The target is a DUF86 domain-containing protein from Brevundimonas.

Target sequence: MPLLSERDDDLALLDVMIEALDKVARYTAEVTADQFLASTLVQDAVALNFLVVGECANQLSNDAKMQAGDAPWPRIISLRNRIAHGYQFVDRLTIFGLAIEDADVLRATLGALRTELEAN

Starting nanobody, numbered sequentially along the chain: QVQLVESGGGLVQAGGSLRLSCAASGYTSRIFAYGWFRQAPGKEREGVAAMLASGGSTLYADSVKGRFTISRDKGKNTVYLQMDSLKPEDTATYYCAALDLYSDTPDGLHWGQGTQVTVSS

Predicted structure:
């Protein structure tokens, strides 16, 4: 049985990452910092989706990462490592900040990369 | 490298106020969030307050909410903890922390050396 191509593997990873970021957007829609910090359910759901994003980013090929050279890959992968080791008091606010301030830009960057890889 | 130096600790009577300062130096542009933690003798270090470096959001432990305020001087790389209505149970060593998502440390945190706060009854 033939193996999936590196391009097809990267496209699958990007689809997972984009879906996870769409979930983050839905879970934090119209959510204030106080509401987020009062709900461990929402906190865990958002953290899980960032963990998925970071794990997928870690598995992306170097060629895919180079095509999206503006994406902050080390930061994304470091976030995954941080969440995987358990998160502390300040991490709850950090996860909310990333959801509100960074996730939409990251989603757009990954969408553009997906379009470029699909065309090639 | 990020260095954090706390100051402003001391002895204060219950009901009093104190303002802690944390001067940050080095590559502070990489810092995503700042926090204050405290540790009383024989207890684990616990989070007290945190804020995003962008200034958008803050977080407080329930035990200090309404009494403590974290803030930052955007121009001076200084983080403050205003502590009002102090209680004896607030007695602890207070530590400033900075979260650096690019750090090689397991938790990504840079710590100051701490400043003592003692609240007498």
């Amino acid at each position: 049985m033939p193996l999936l191509s590196e391009r097809d593997d990267d496209l699958a990873l990007l689809d997972v990452m984009i879906e996870a970021l769409d979930k983050v957007a839905r879970y934090t829609a119209e959510v204030t910092a106080d509401q987020f910090l009062a709900s461990t359910l929402v906190q865990d759901a958002v953290a899980l989706n960032f963990l998925v994003v970071g794990e997928c980013a870690n598995q992306l090929s170097n060629d895919a990462k180079m095509q999206a050279g503006d994406a902050p890959w080390p930061r994304i992968i470091s976030l995954r490592n941080r969440i995987a080791h358990g998160y502390q008091f300040v991490d709850r606010l950090t996860i909310f900040g990333l959801a509100i301030e960074d996730a939409d830009v990251l989603r757009a960057t990954l969408g553009a990369l997906r379009t470029e890889l699909e065309a090639n | 490298q990020v260095q954090l130096v706390e100051s402003g600790g001391g002895l204060v009577q219950a009901g009093g106020s104190l303002r802690l300062s944390c001067a940050a130096s080095g590559y502070t542009s990489r810092i995503f969030a700042y926090g204050w933690f405290r540790q009383a003798p024989g207890k684990e270090r616990e989070g007290v307050a945190a804020m995003l470096a962008s200034g958008g959001s803050t977080l407080y432990a329930d035990s200090v909410k309404g009494r403590f305020t974290i803030s930052r001087d955007k121009g001076k790389n200084t983080v403050y903890l205003q502590m009002d209505s102090l209680k004896p149970e607030d007695t602890a060593t207070y530590y400033c922390a900075a979260l650096d998502l690019y750090s090689d440390t397991p938790d990504g945190l840079h710590w100051g050396q701490g400043t003592q706060v003692t609240v007498s009854s």

All structures and changes in binding described here come from a computational model's assessment of each variant, not from measurement.

## Variant 1: A53S/L101R/S103A

In the starting binder, Leu101 of CDR3 only grazes target Arg75, while Ala53 in CDR2 and Ser103 in CDR3 make no lasting contact. With A53S/L101R/S103A, predicted binding is reduced. The model finds no reliable placement for the variant. An arginine near target Arg75 might be repelled, but the three substitutions cannot be separated.

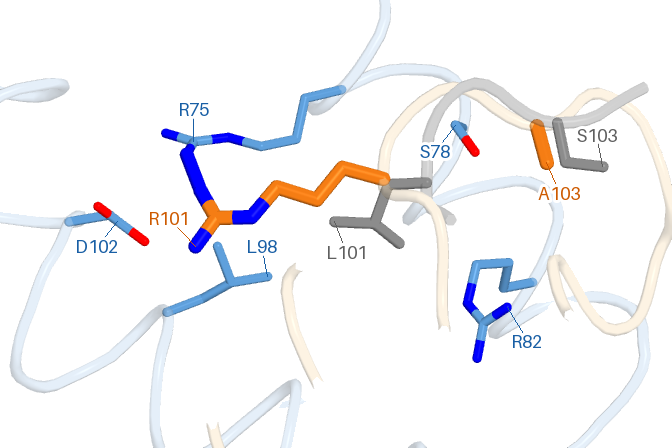
L101R/S103A near target Arg75, Ser78 and Arg82, with old side chains in gray, new ones in orange and target residues in blue. Dashes in these pictures mark polar contacts in a single prediction; only those that persist from model to model count as bonds in the text.

## Variant 2: F32L/L101R

The starting design remains the parent. F32L/L101R pairs the same arginine with a leucine in place of CDR1's Phe32, which rests on target Gly97. Predicted affinity falls sharply, and no dependable pose emerges. Losing the ring while adding a charge may be more than this sparse interface can support.

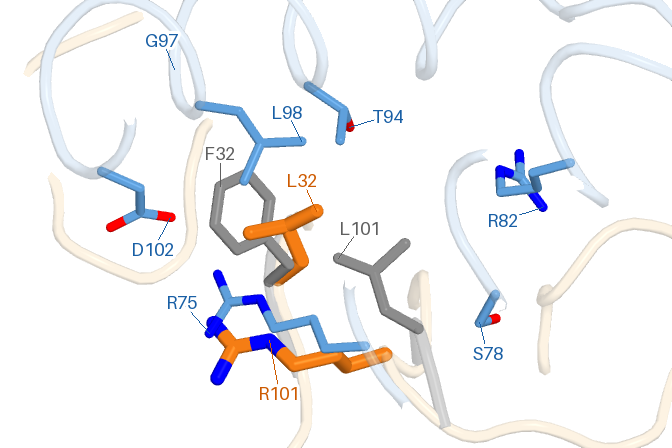
F32L/L101R laid onto the parent's pose, near target Arg75, Thr94, Gly97 and Leu98.

## Variant 3: F32Y

F32Y adds a hydroxyl to the binder ring that lies on target Gly97. The modelled interface improves, and this variant becomes the parent.

Tyr32 packs against target Arg75, Thr94 and Leu98, and forms hydrogen bonds to Asp102 and the backbone of Gly97 and Leu98. Binder Ser57 also gains contact with target Phe96. The hydroxyl probably helps by anchoring the ring to polar groups that phenylalanine cannot engage.

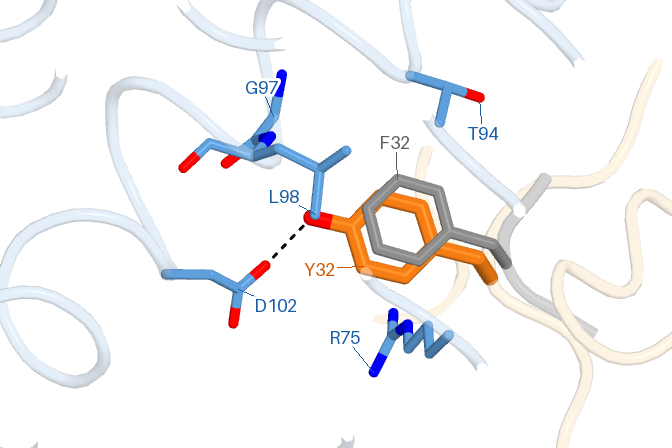
F32Y among target Arg75, Thr94, Gly97, Leu98 and Asp102.

## Variant 4: L101R/S103A

Binder Leu101 now lies against target Arg75, with a backbone hydrogen bond to target Ser78, while binder Ser103 still has no steady partner. L101R/S103A is predicted to weaken binding greatly. The complex is too uncertain to interpret, although leucine plausibly suits this arrangement because it can touch the target arginine without bringing a like charge.

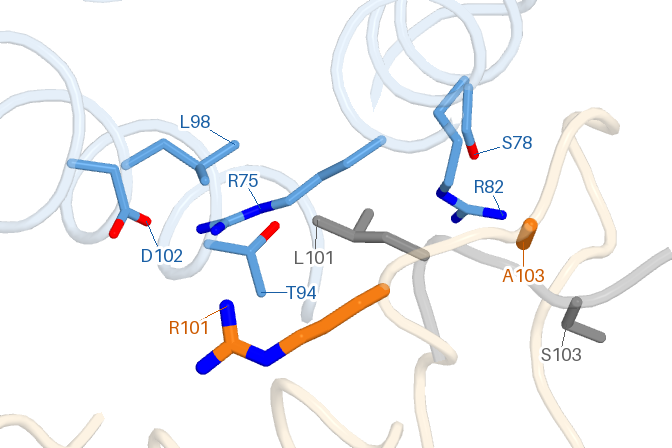
L101R/S103A beside target Arg75, Ser78, Arg82 and Leu98.

## Variant 5: Y32L/A33I/S103A

Y32L/A33I/S103A removes the binder's hydrogen-bonded tyrosine, enlarges neighboring Ala33, which brushes target Val90 and Thr94, and trims the unengaged Ser103. The modelled interface deteriorates.

Leu32 touches target Thr94 and Leu98, and Ile33 reaches target Val90, Leu93 and Thr94. However, the tyrosine's hydrogen bonds are gone, and binder Ala50 leaves target Phe89. The added packing apparently does not offset these losses.

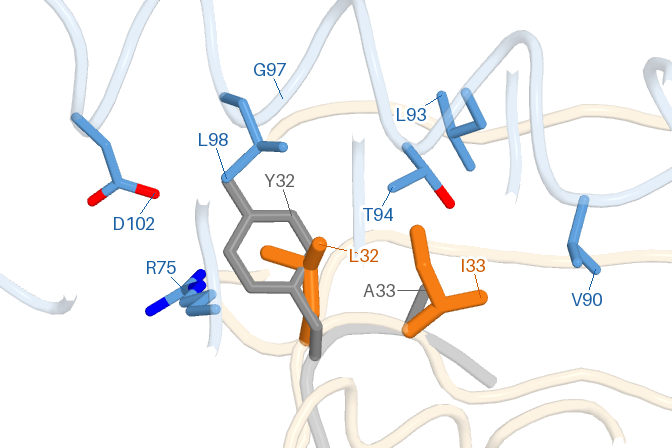
Y32L/A33I with target Val90, Leu93, Thr94, Leu98 and Asp102.

## Variant 6: A33I/S103A

A33I/S103A again replaces the binder's lightly touching Ala33 and free Ser103, this time with Tyr32 in place. Predicted affinity rises, and both substitutions are carried forward.

Ile33 sits against target Val90 and Leu93, while Ala103 makes no steady contact. Binder Leu101 gains target Thr94 and binder Tyr102 gains target Pro72, though framework Phe37 loses target Phe89. Better filling of a hydrophobic patch is a plausible cause, but S103A may contribute. This design differs from variant 5 only at position 32, so the model prefers tyrosine to leucine in this setting.

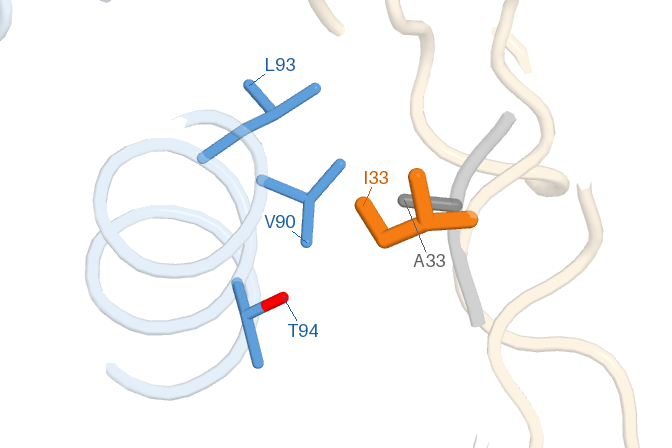
A33I facing target Val90, Leu93 and Thr94.

## Variant 7: L59Y/L101F/D107N

Leu59 in CDR2 contacts target Leu37, Phe89, Arg92 and Leu93. In CDR3, Leu101 contacts target Arg75 and Thr94, and Asp107 makes a backbone hydrogen bond to target Arg82. L59Y/L101F/D107N greatly reduces predicted binding and leaves the pose unresolved. Aromatic rings may be too bulky where the leucines fit, though the lost charge could also matter.

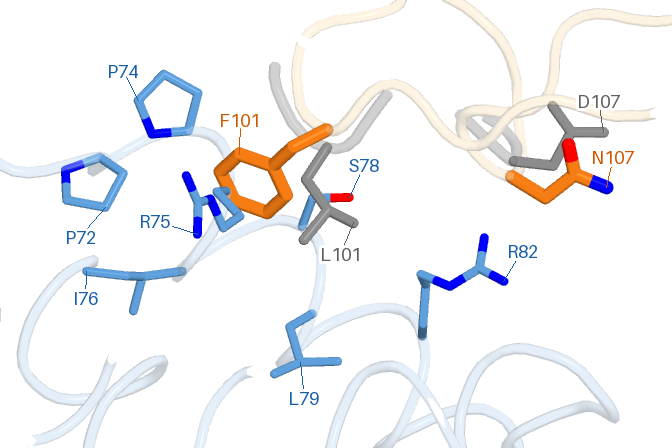
L101F/D107N overlaid on the parent's pose, near target Pro74, Arg75, Ser78 and Arg82.

## Variant 8: I33T/G56N/T58G

I33T/G56N/T58G puts a polar residue where binder Ile33 meets target Val90 and Leu93. It also alters two glancing CDR2 contacts, Gly56 with target Glu101 and Thr58 with target Leu37 and Leu93. Predicted binding is improved, making this the new parent.

Thr33 hydrogen-bonds to target Thr94, and Asn56 to target Glu101. Gly58 remains marginal, and binder Phe37 regains target Phe89. The new polar contacts may outweigh the lost isoleucine packing, but no single substitution can be credited.

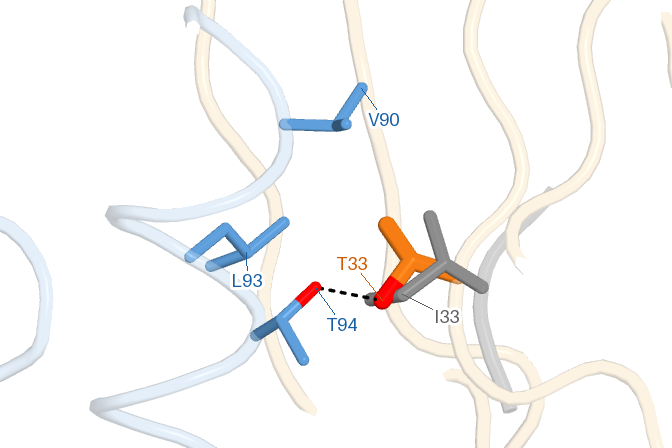
I33T next to target Val90, Leu93 and Thr94.

## Variant 9: L52F/L59M/G108F

In CDR2, Leu52 covers target Leu93 and Gly97, and Leu59 meets target Leu37, Phe89 and Leu93. Gly108 of CDR3 skims target Arg82. With L52F/L59M/G108F, the modelled interface deteriorates severely, and no convincing complex forms. Phenylalanine could crowd the target helix at binder position 52 or restrict the loop at 108.

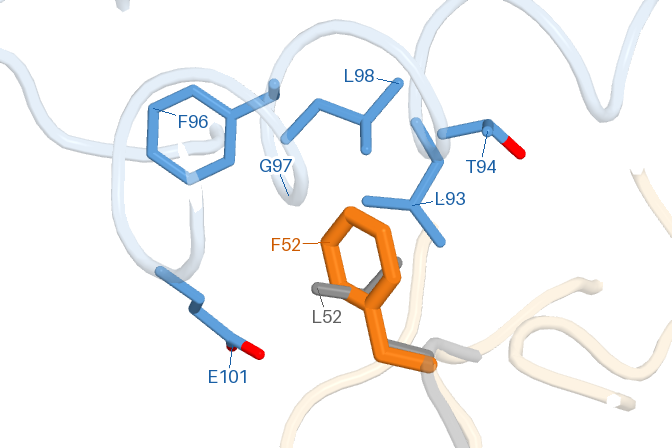
L52F superimposed on the parent's pose, by target Leu93, Phe96 and Gly97.

## Variant 10: T33D/G58N

T33D/G58N replaces the binder threonine bonded to target Thr94 and the glycine lying loosely by target Leu37 and Leu93. Predicted affinity falls steeply. The model cannot place this variant with confidence. One likely difficulty is the cost of burying a charged aspartate near target Val90 and Leu93, where isoleucine and threonine are both accepted.

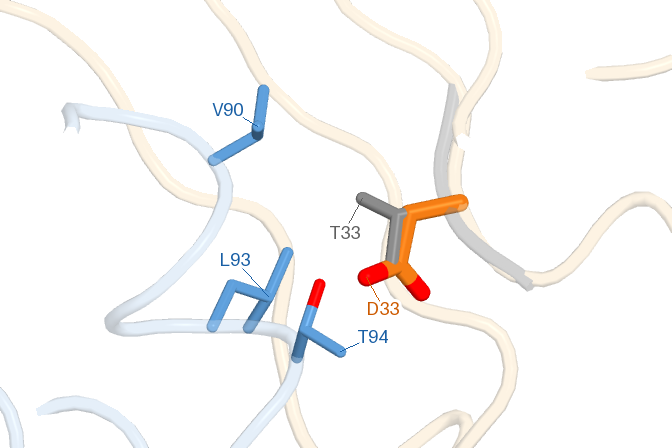
T33D laid onto the parent's pose, with target Val90, Leu93 and Thr94.

## Variant 11: Y32N/A50L/L52Q

Binder Tyr32 touches target Thr94 and hydrogen-bonds to Gly97, Leu98 and Asp102. In CDR2, Ala50 meets target Phe89, and Leu52 meets target Leu93 and Gly97. Y32N/A50L/L52Q is predicted to weaken binding substantially, and it yields no trustworthy pose. The amides probably offer the helix too little nonpolar surface, and Leu50 may add crowding.

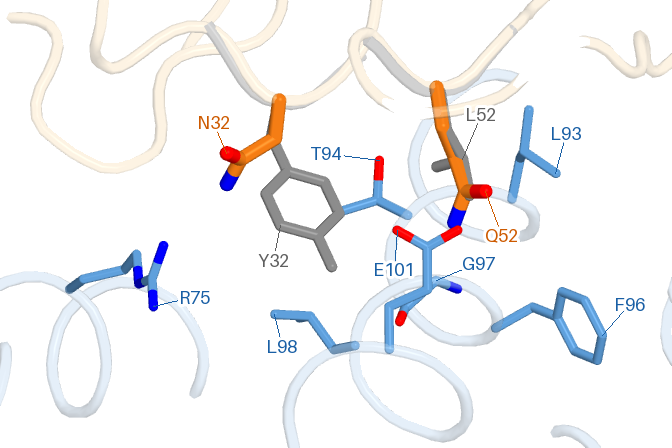
Y32N/L52Q overlaid on the parent's pose, along target Leu93, Thr94, Gly97 and Leu98.

## Variant 12: Y32L/T33I/L101R

Y32L/T33I/L101R replaces the same tyrosine, the threonine bonded to target Thr94, and binder Leu101, which here contacts target Arg75 and Leu98 and has a backbone hydrogen bond to Ser78. Predicted affinity rises greatly, and the variant becomes the parent.

The nanobody shifts on the target. Its Arg101 now lies against target Pro72 and forms salt bridges with target Glu101 and Asp102. Leu32 covers target Thr94, Gly97 and Leu98, and Ile33 covers target Val90, Leu93 and Thr94. Binder Leu52 gains target Phe96, while binder Leu99 and Asp100 engage target Arg75. In exchange, binder Ala50, Asn56 and Leu59 give up their respective interactions with target Phe89, Glu101 and Leu93.

The shift seems to give the arginine acidic partners. Variant 2 also carries Leu32 and Arg101, so their success apparently depends on one or more of Ile33, Asn56, Gly58 and Ala103 in the binder.

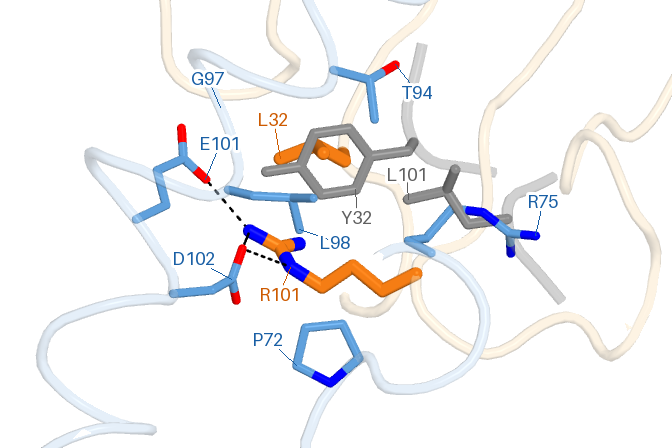
Y32L/L101R with target Pro72, Thr94, Leu98, Glu101 and Asp102.

## Variant 13: L52V/S54V/D100E

Binder Leu52 spans target Leu93, Phe96 and Gly97, binder Ser54 hydrogen-bonds to target Glu101, and binder Asp100 has a backbone hydrogen bond to target Arg75. After L52V/S54V/D100E, predicted binding is much reduced, with no settled pose. Valine has less reach than leucine and lacks serine's hydroxyl, so both CDR2 contacts may suffer.

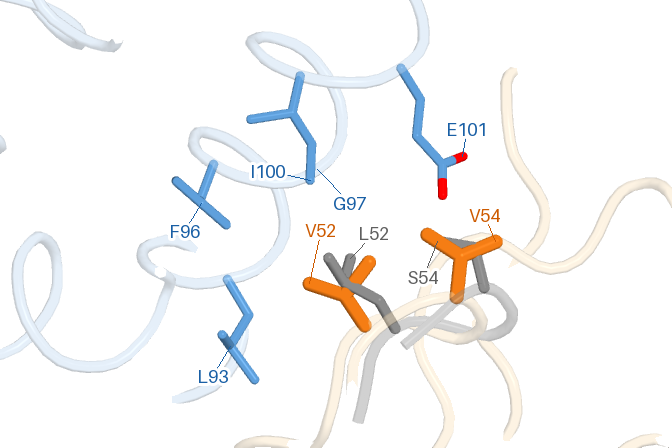
L52V/S54V near target Leu93, Phe96, Gly97 and Glu101.

## Variant 14: R101L

R101L restores leucine where the binder's arginine touches target Pro72 and pairs with target Glu101 and Asp102. The modelled interface deteriorates sharply, and the placement becomes uncertain. This single substitution shows that the parent's prediction depends on Arg101, probably through salt bridges that leucine cannot make.

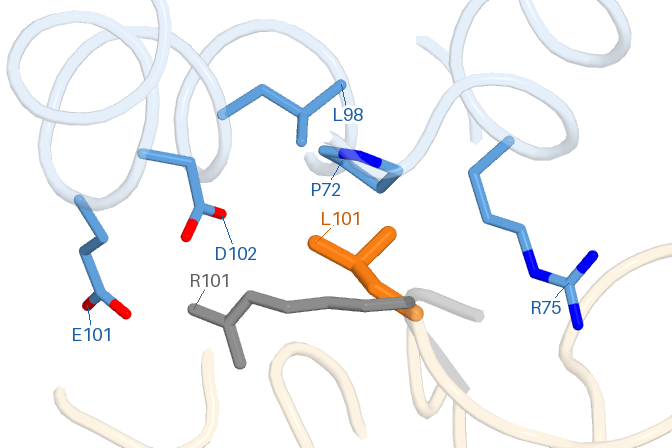
R101L beside target Pro72, Glu101 and Asp102.

## Variant 15: R101E

R101E reverses the charge of the same salt-bridging binder residue. It is predicted to weaken binding severely. There is no reliable structure to inspect, but glutamate would be expected to repel target Glu101 and Asp102.

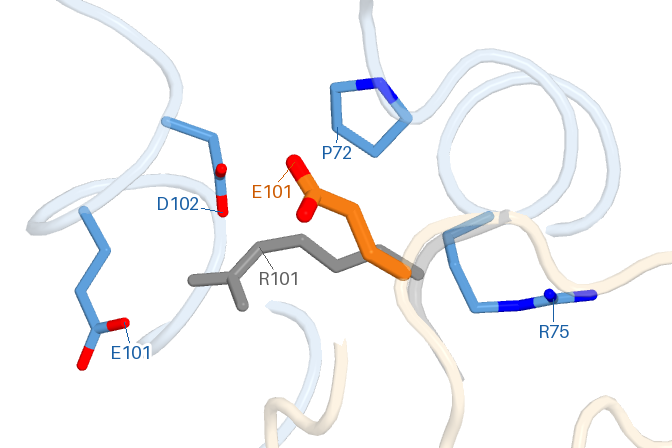
R101E superimposed on the parent's pose, near target Pro72, Arg75, Glu101 and Asp102.

## Variant 16: R101K/Y102F

R101K/Y102F keeps a positive charge facing the target's acidic pair and removes the hydroxyl from binder Tyr102, which rests on target Ala71 and Pro72. Predicted affinity falls far below the parent's, and no clear pose remains. Lysine may not bridge the carboxylates as arginine's broad guanidinium group does, but the missing hydroxyl could also be responsible.

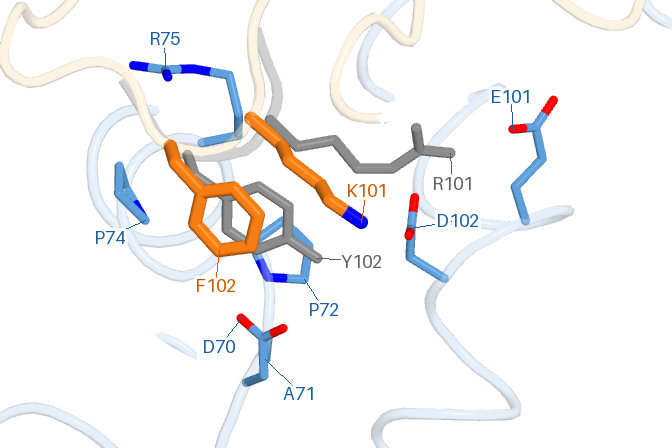
R101K/Y102F laid onto the parent's pose, with target Ala71, Pro72, Glu101 and Asp102.

## What the predictions favor

The best design is variant 12, whose predicted binding is greatly improved over the start. It carries F32L/A33I/G56N/T58G/L101R/S103A.

Final sequence: QVQLVESGGGLVQAGGSLRLSCAASGYTSRILIYGWFRQAPGKEREGVAAMLASGNSGLYADSVKGRFTISRDKGKNTVYLQMDSLKPEDTATYYCAALDRYADTPDGLHWGQGTQVTVSS

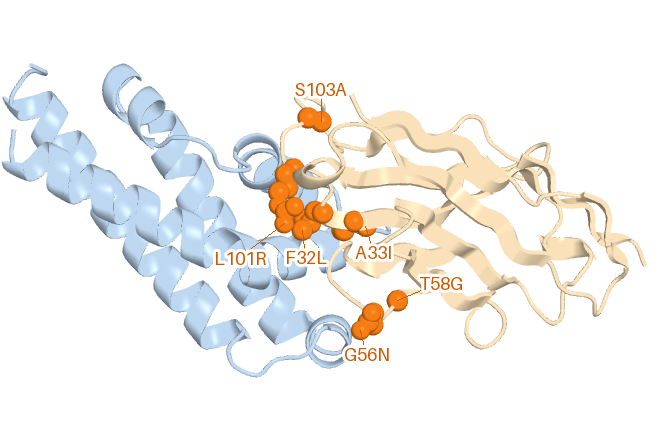
The final complex, with the target in pale blue, the binder in pale orange and side chains that differ from the start as orange spheres.

The predictions favor a hydrophobic binder surface against the target stretch from Phe89 to Leu98. Medium-sized aliphatic side chains at binder positions 32, 33 and 52 cover the helix, while Phe37 and Leu59 meet target Phe89. With leucine at binder position 101, tyrosine is preferred at 32 and threonine is accepted at 33, so these positions are best chosen together.

Beside this patch, the model favors binder Arg101 against target Glu101 and Asp102, but only with the supporting residues of variant 12. Binder Ser54 offers a small hydrogen-bonding side chain to target Glu101, and binder Tyr102 lays a ring on target Ala71 and Pro72. CDR3 also holds target Arg75 through Leu99 packing and backbone hydrogen bonds from Asp100, Ala103 and Thr105, and target Arg82 through the backbone of Pro106.

In this arrangement, the clearest things to avoid are leucine and glutamate at binder position 101. Less certainly, because they appear only alongside other substitutions, the predictions disfavor lysine at 101, asparagine at 32, aspartate at 33, and replacing the leucines at 52 and 59.